Designing a minibinder for an HPt domain-containing protein

The target sequence is: MSKDPDPTPEATALEPCKLTVLADELGDSTPALRFLSTYLSMLPDRMLRISNALCRHDVDASIDAILSLKVSSAMVGALETEDQCRAIELMIREDHFDSAVEAFPALQNSTDRCFAAGPQLLGKARESLCQSRIPRTT

The starting binder sequence is: MTPVEQYKVDLEEIKRELELTKRHLEENPGKEMDEEKKEAYEENKGDFEIMMAQYDEFMEAINR

Computed backbone of the complex, before any changes:
């Protein structure tokens, strides 16, 4: 009984709780906006680099590319994507590239959902920044 | 464990991963790579530098 069912939808893996904590710790939501914006803008390139390296069976490039996505996902709180990167990283280290290639579509699906959710989160964060200039109605 | 405490634990693991990535990139610093591997190396190195800058910003905020 070591595993729990995942009660959260995959889209909620980009929930803003980590970004909210970051903004609170920074006392300013602007860096969190930049982190999320940068993460989303780099997703296509990071995914392409992973795909290309896996297809070439390039262990070094695959490890570096998957770590880039894993670490950036951890920083912004995209935990489903981070977990999938961890699994693929292990497959690469075991020289199981066929398994890594088979796992890539799920990673693509996860990052597509992060990419789709991002504009709404950026819009909400931007509104919060603008509202801090305007008195709050608690 | 609070979300802030969990985030700090996650950052320690992130630091380890960044240090491993740095070592891996330094072991293959474009010494004798073919053009395809050199291009991939440079792209991954540039991305690593972005991640390090973001990590440093996180740590500055938390250590205030």

The binder lays two helices across a mostly helical site. There the target offers hydrophobic side chains (L22, L26, F35, M42, V71, M75), basic ones (R34, R46, R49, K70) and acidic ones (D58, D60, D64). All structures and effects here come from computer prediction and may not reflect real binding.

Each candidate changes the template, the best binder so far, which at first is the starting sequence.

1. How would you rate N44→Y/Y55→F/F58→Y for affinity: positive, negative or null? Binder N44 hydrogen-bonds to target R49 and the A61 backbone, Y55 grazes target M75, and F58 rests on target L22, F35 and M75. Strongly negative, the prediction says, and no reliable pose emerges. A ring may crowd position 44, or a hydroxyl may suit the oily surroundings of 58 poorly, but the effects cannot be separated.

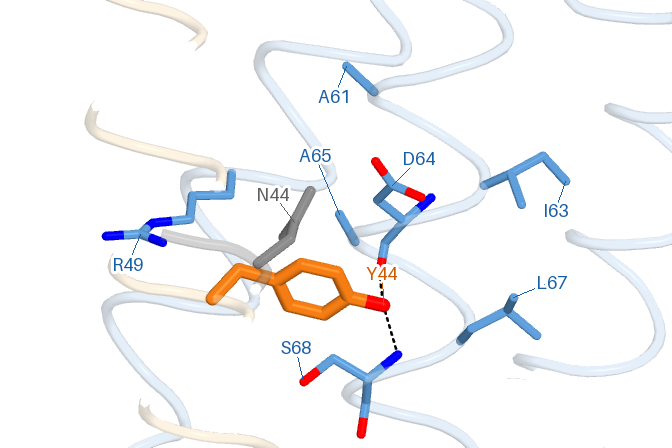
N44→Y near target R49, A61, D64 and A65, with the old side chain gray, the new one orange and target residues blue. The close-ups each come from a single predicted structure, whose polar contacts are dashed; some don't hold up in repeat predictions, and the text doesn't count them.

2. Does A40→G make the binder weaker? Its A40 only brushes target R56 and A61. Yes, it is predicted to be weaker. Glycine keeps no steady contact, although binder P3 and V4 now reach target V21 and E25. Glycine's flexibility may loosen the second helix.

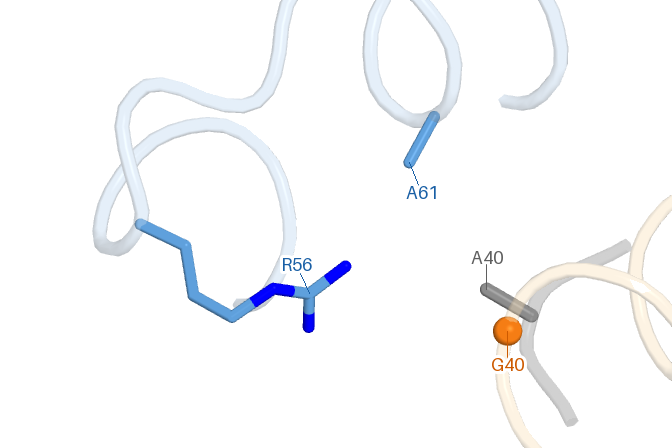
A40→G beside target R56 and A61.

3. Should E17→H/I50→F/M51→L be avoided? Binder E17 pairs with target K70 but lies near the like-charged E89, I50 touches target M42, and M51 touches target S68 and V71. No, it boosts predicted binding and becomes the template. The pose shifts: H17 meets target I63 and hydrogen-bonds to D64, F50 covers T38 and M42, and L51 keeps S68. Binder Y7 and D10 leave target K18 for V71. Relieved repulsion and broader packing may both help, though no change is tested alone.

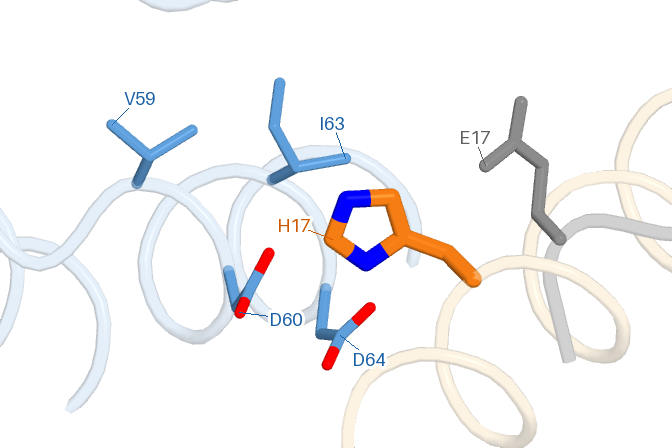
E17→H near target D60, I63 and D64, with the old binder overlaid on the new pose.

4. Could you say whether Y7→F/D10→V/D47→L is favourable? Binder Y7 lies on target V71 and M75, D10 touches V71, and D47 forms salt bridges with target R46 and R49. No, it is predicted to be very unfavourable, with no dependable pose. Leucine cannot pair with arginine, which makes position 47 a plausible culprit.

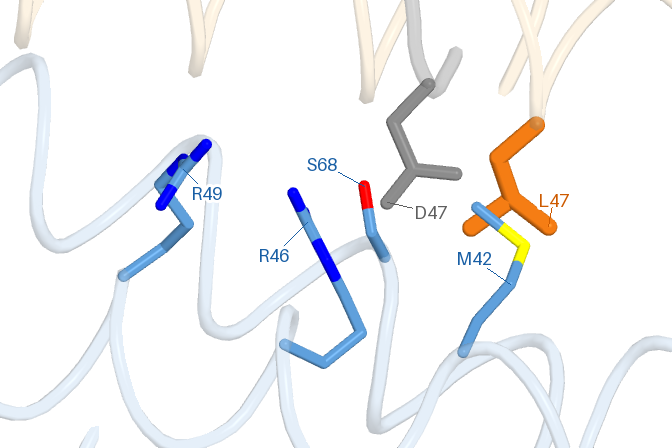
D47→L near target M42, R46 and R49.

5. What is the likely effect of D47→G/L51→I/F58→L? Binder D47 holds the same target arginines, L51 touches target S68, and F58 sits against target L22, F35 and M75. A large loss in predicted binding, and the model cannot place the binder confidently. Losing the acid at 47 is again suspect, but so are a helix-loosening glycine and a smaller side chain at 58.

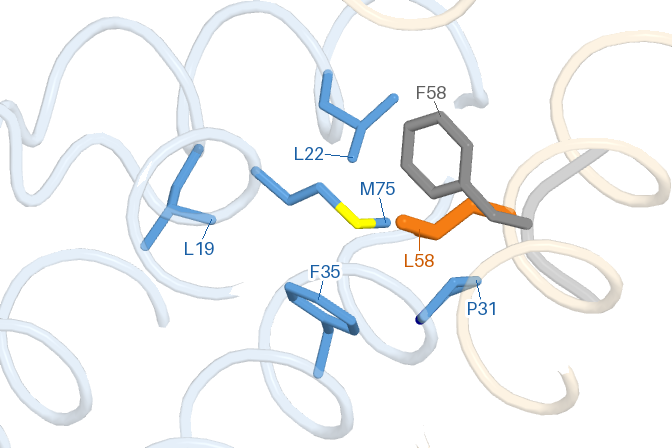
F58→L among target L22, P31, F35 and M75.

6. Would you rate N44→D as positive, negative or null? Binder N44 hydrogen-bonds to target R49 and the A61 backbone while resting on D64 and A65. Strongly positive in the prediction, so this candidate becomes the template. D44 forms a salt bridge with target R49 and keeps the packing. That charge pairing probably outweighs the lost backbone bond and the nearby negative charge of target D64. Farther away, binder T2 and P3 engage target E25 and V21, while F58 leaves target L22.

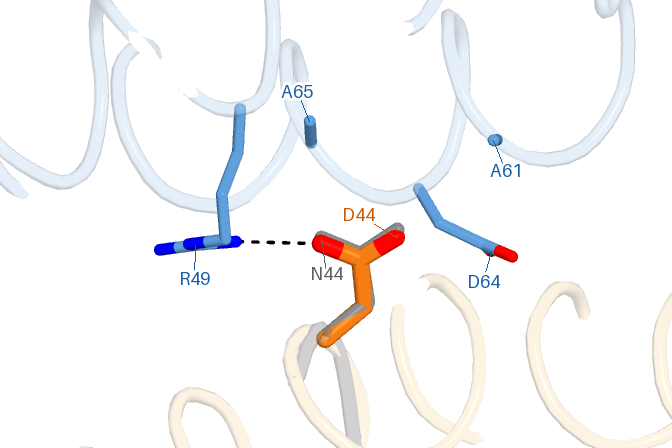
N44→D beside target R49, A61, D64 and A65.

7. Does K37→P/A40→E/F58→K weaken the binder? Its K37 touches target D58, A40 skims target R56 and A61, and F58 now lies on target L26, P31 and F35. Yes, it is predicted to be far weaker, and its pose is uncertain. Proline may disrupt the helix, and lysine brings a charge to a hydrophobic patch; either could be responsible.

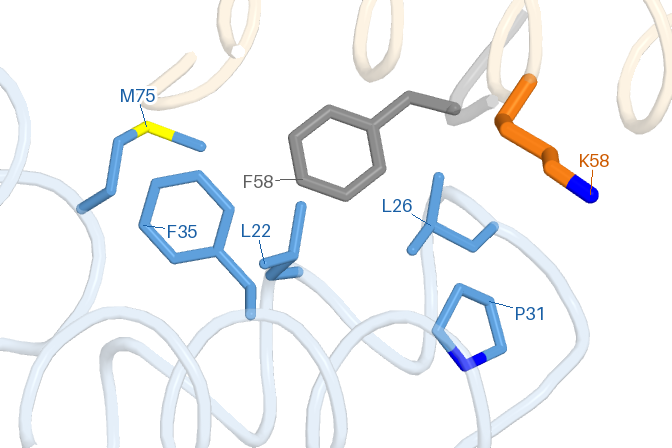
F58→K near target L26, P31 and F35, with the candidate overlaid on the template's pose.

8. Should E13→Y be avoided? Binder E13 leans on target L67 and forms a salt bridge with R93, close to the acidic E89. Yes, predicted binding drops sharply. Tyrosine finds no lasting contact, and binder E43 and D44 lose their hold on target R49. The R93 pairing seems to help seat the whole binder.

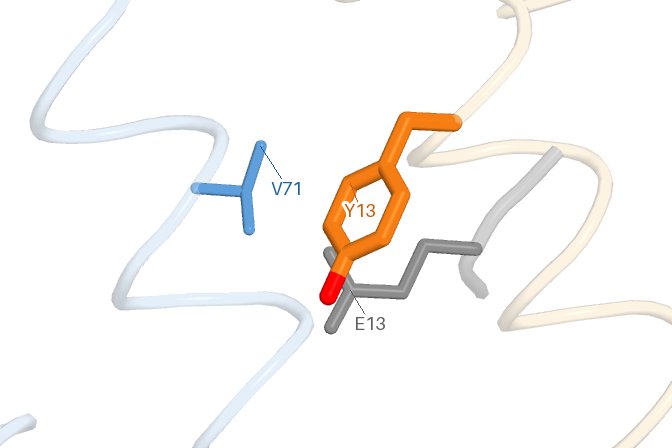
E13→Y near target V71, with the old binder overlaid on the new pose.

9. Is I14→M/L18→F/E57→Q a favourable change? Binder I14 sits on target L67 and V71, L18 touches target D64, and E57 pairs with target R34. No, the prediction is very unfavourable and gives no trustworthy pose. Glutamine gives up the salt bridge, and the reshaped side chains at 14 and 18 may also fit poorly.

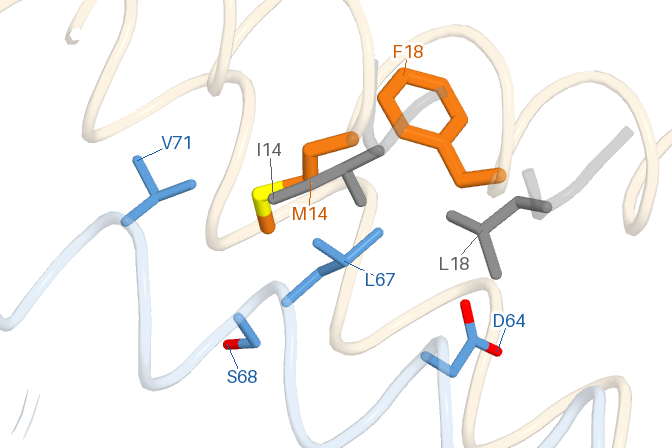
I14→M and L18→F near target D64, L67, S68 and V71.

10. What would you expect from V4→P/E5→V/L51→N? Binder V4 contacts target E25, including through a backbone hydrogen bond, E5 hardly reaches E25, and L51 rests on target S68. Likely a large loss in binding, with no settled pose. Proline lacks a backbone NH to donate, and asparagine makes a hydrophobic position polar, so the cause remains open.

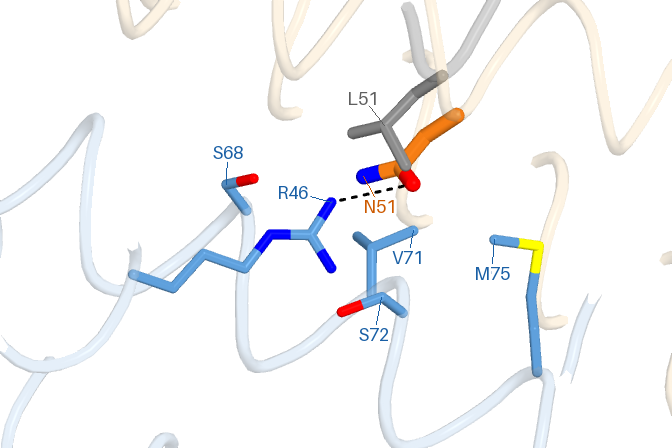
L51→N near target S68, V71, S72 and M75.

11. Is H24→G/E36→M/F58→H positive, negative or null for affinity? Binder H24 hydrogen-bonds to target D60, E36 grazes target R56, and F58 covers target L26, P31 and F35. Most likely strongly negative. Neither G24 nor M36 makes steady contact, H58 touches target L22 instead, and the binder's hydrogen bonds to target E25 vanish. Weakened contacts at both ends of the site may add up.

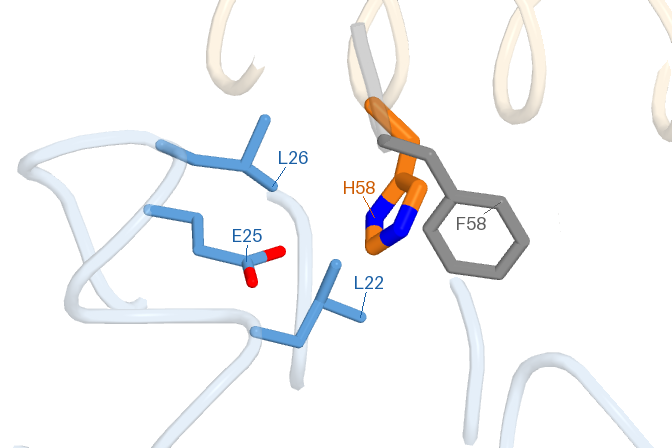
F58→H near target L22, E25 and L26, with the old binder overlaid on the new pose.

12. Does E57→L make a weaker binder? Binder E57 lies against target R34 in a salt bridge. Yes, a much weaker one, by prediction. Leucine only skims target L26 and P31, the pose moves, and binder T2 and P3 lose target E25 and V21. A new salt bridge from binder D10 to target K70 does not make up for this. Together with candidate 9, this suggests the charge at 57 matters.

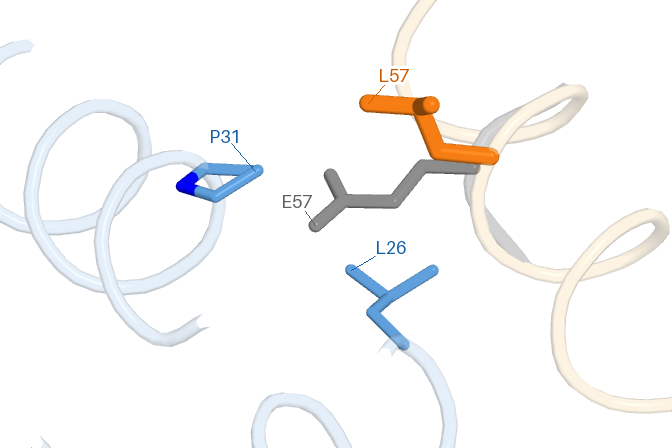
E57→L near target L26 and P31, with the old binder overlaid on the new pose.

13. Should P3→N be avoided? Binder P3 rests on target V21 at the start of the first helix. Yes, predicted binding falls steeply, leaving no credible pose. A polar amide probably suits this hydrophobic spot poorly.

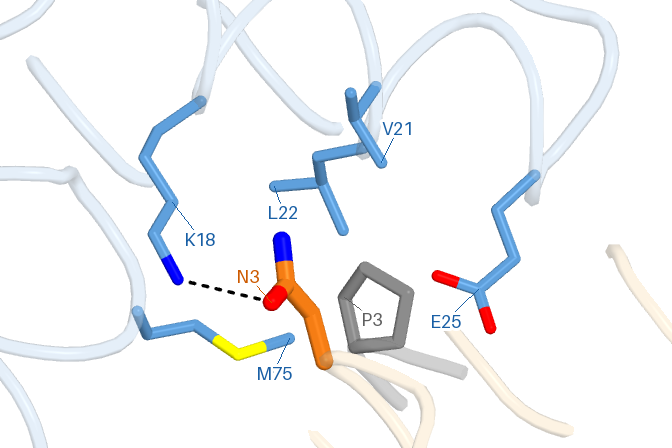
P3→N near target V21, L22, E25 and M75.

14. Could you say whether T2→I is favourable? Binder T2, just ahead of the first helix, touches target E25 and hydrogen-bonds to it. No, it is expected to be very unfavourable. Isoleucine holds no steady contact, the pose shifts, and binder P3 and V4 let go of target V21 and E25. Threonine's hydroxyl may secure this end by bonding to the target or capping the helix.

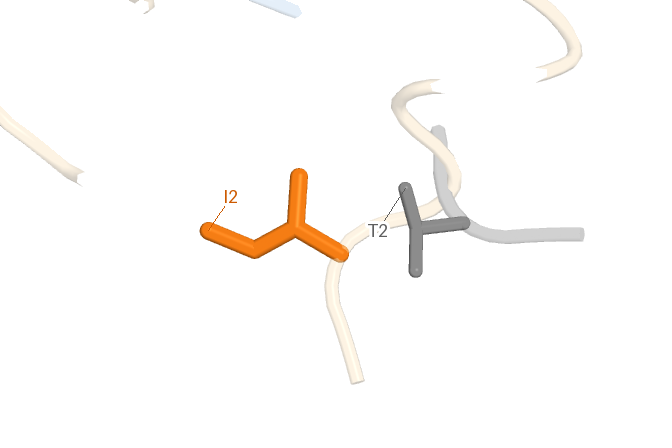
T2→I, with the old binder overlaid on the new pose and no target residue near enough to draw.

15. What is the likely effect of Y7→L/L18→Q/F50→W? Binder Y7 spans target F35, V71 and M75, L18 touches target D64, and F50 covers target T38 and M42. Likely no real change in binding, so the template stays. L7 keeps only target M75 and Q18 just brushes D64, while W50 extends to target F35. Gains and losses in packing may cancel.

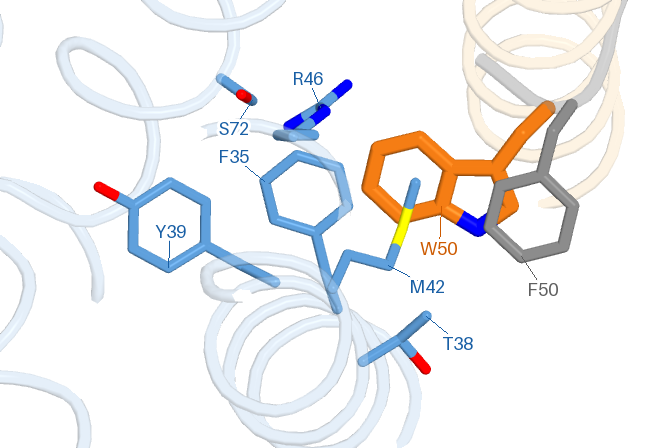
F50→W near target F35, T38 and M42.

16. How would you rate P3→I/D10→E/Q54→S? Binder P3 touches target V21, D10 touches target V71, and Q54 touches target F35. Null, most likely, and the template is kept. I3 spreads over target V21, L22, E25 and M75, while E10 and S54 keep the old partners. Binder T2's hydrogen bond to target E25 is lost, perhaps offsetting the added packing. Set beside candidate 13, this suggests position 3 accepts another hydrophobic residue.

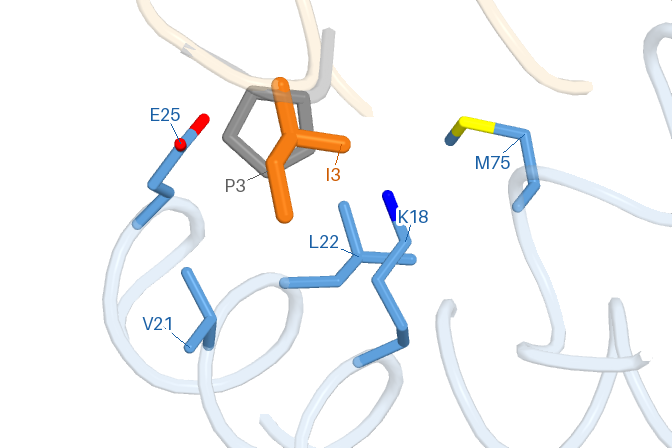
P3→I among target V21, L22, E25 and M75.

The best design is candidate 6, which carries E17→H/N44→D/I50→F/M51→L. It has a confidently modelled interface and is predicted to bind far better than the start.

Its sequence is: MTPVEQYKVDLEEIKRHLELTKRHLEENPGKEMDEEKKEAYEEDKGDFEFLMAQYDEFMEAINR

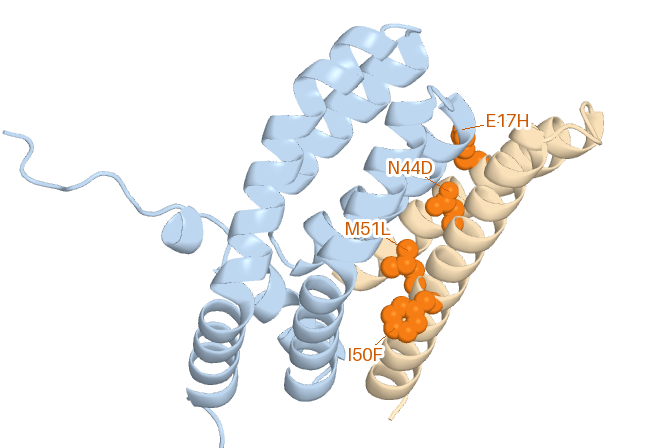
The final complex, with the target pale blue, the binder pale orange and the changed side chains as orange spheres.

The predictions favor a binder that meets this target's arginines with acids: D44 for R49, E13 for R93 and E57 for R34, each supported by a single change. Binder D47, facing target R46 and R49, fits the pattern but is only changed alongside others. Near the binder's tip, the predictions favor threonine at 2 for target E25 and a hydrophobic residue at 3 for target V21.

Evidence from combined changes is less certain. It points to histidines at binder 17 and 24 for target D64 and D60, an aromatic ring at 50 over target T38 and M42, leucine at 51 against target S68, and phenylalanine at 58 on target L26, P31 and F35. Binder I14 and Y7 cover target V71, though position 7 appears to have some latitude. The modelled results argue against removing the arginine-facing acids, putting polar side chains at 3 or 58, and introducing glycine into the helices, even where the original residue scarcely meets the target.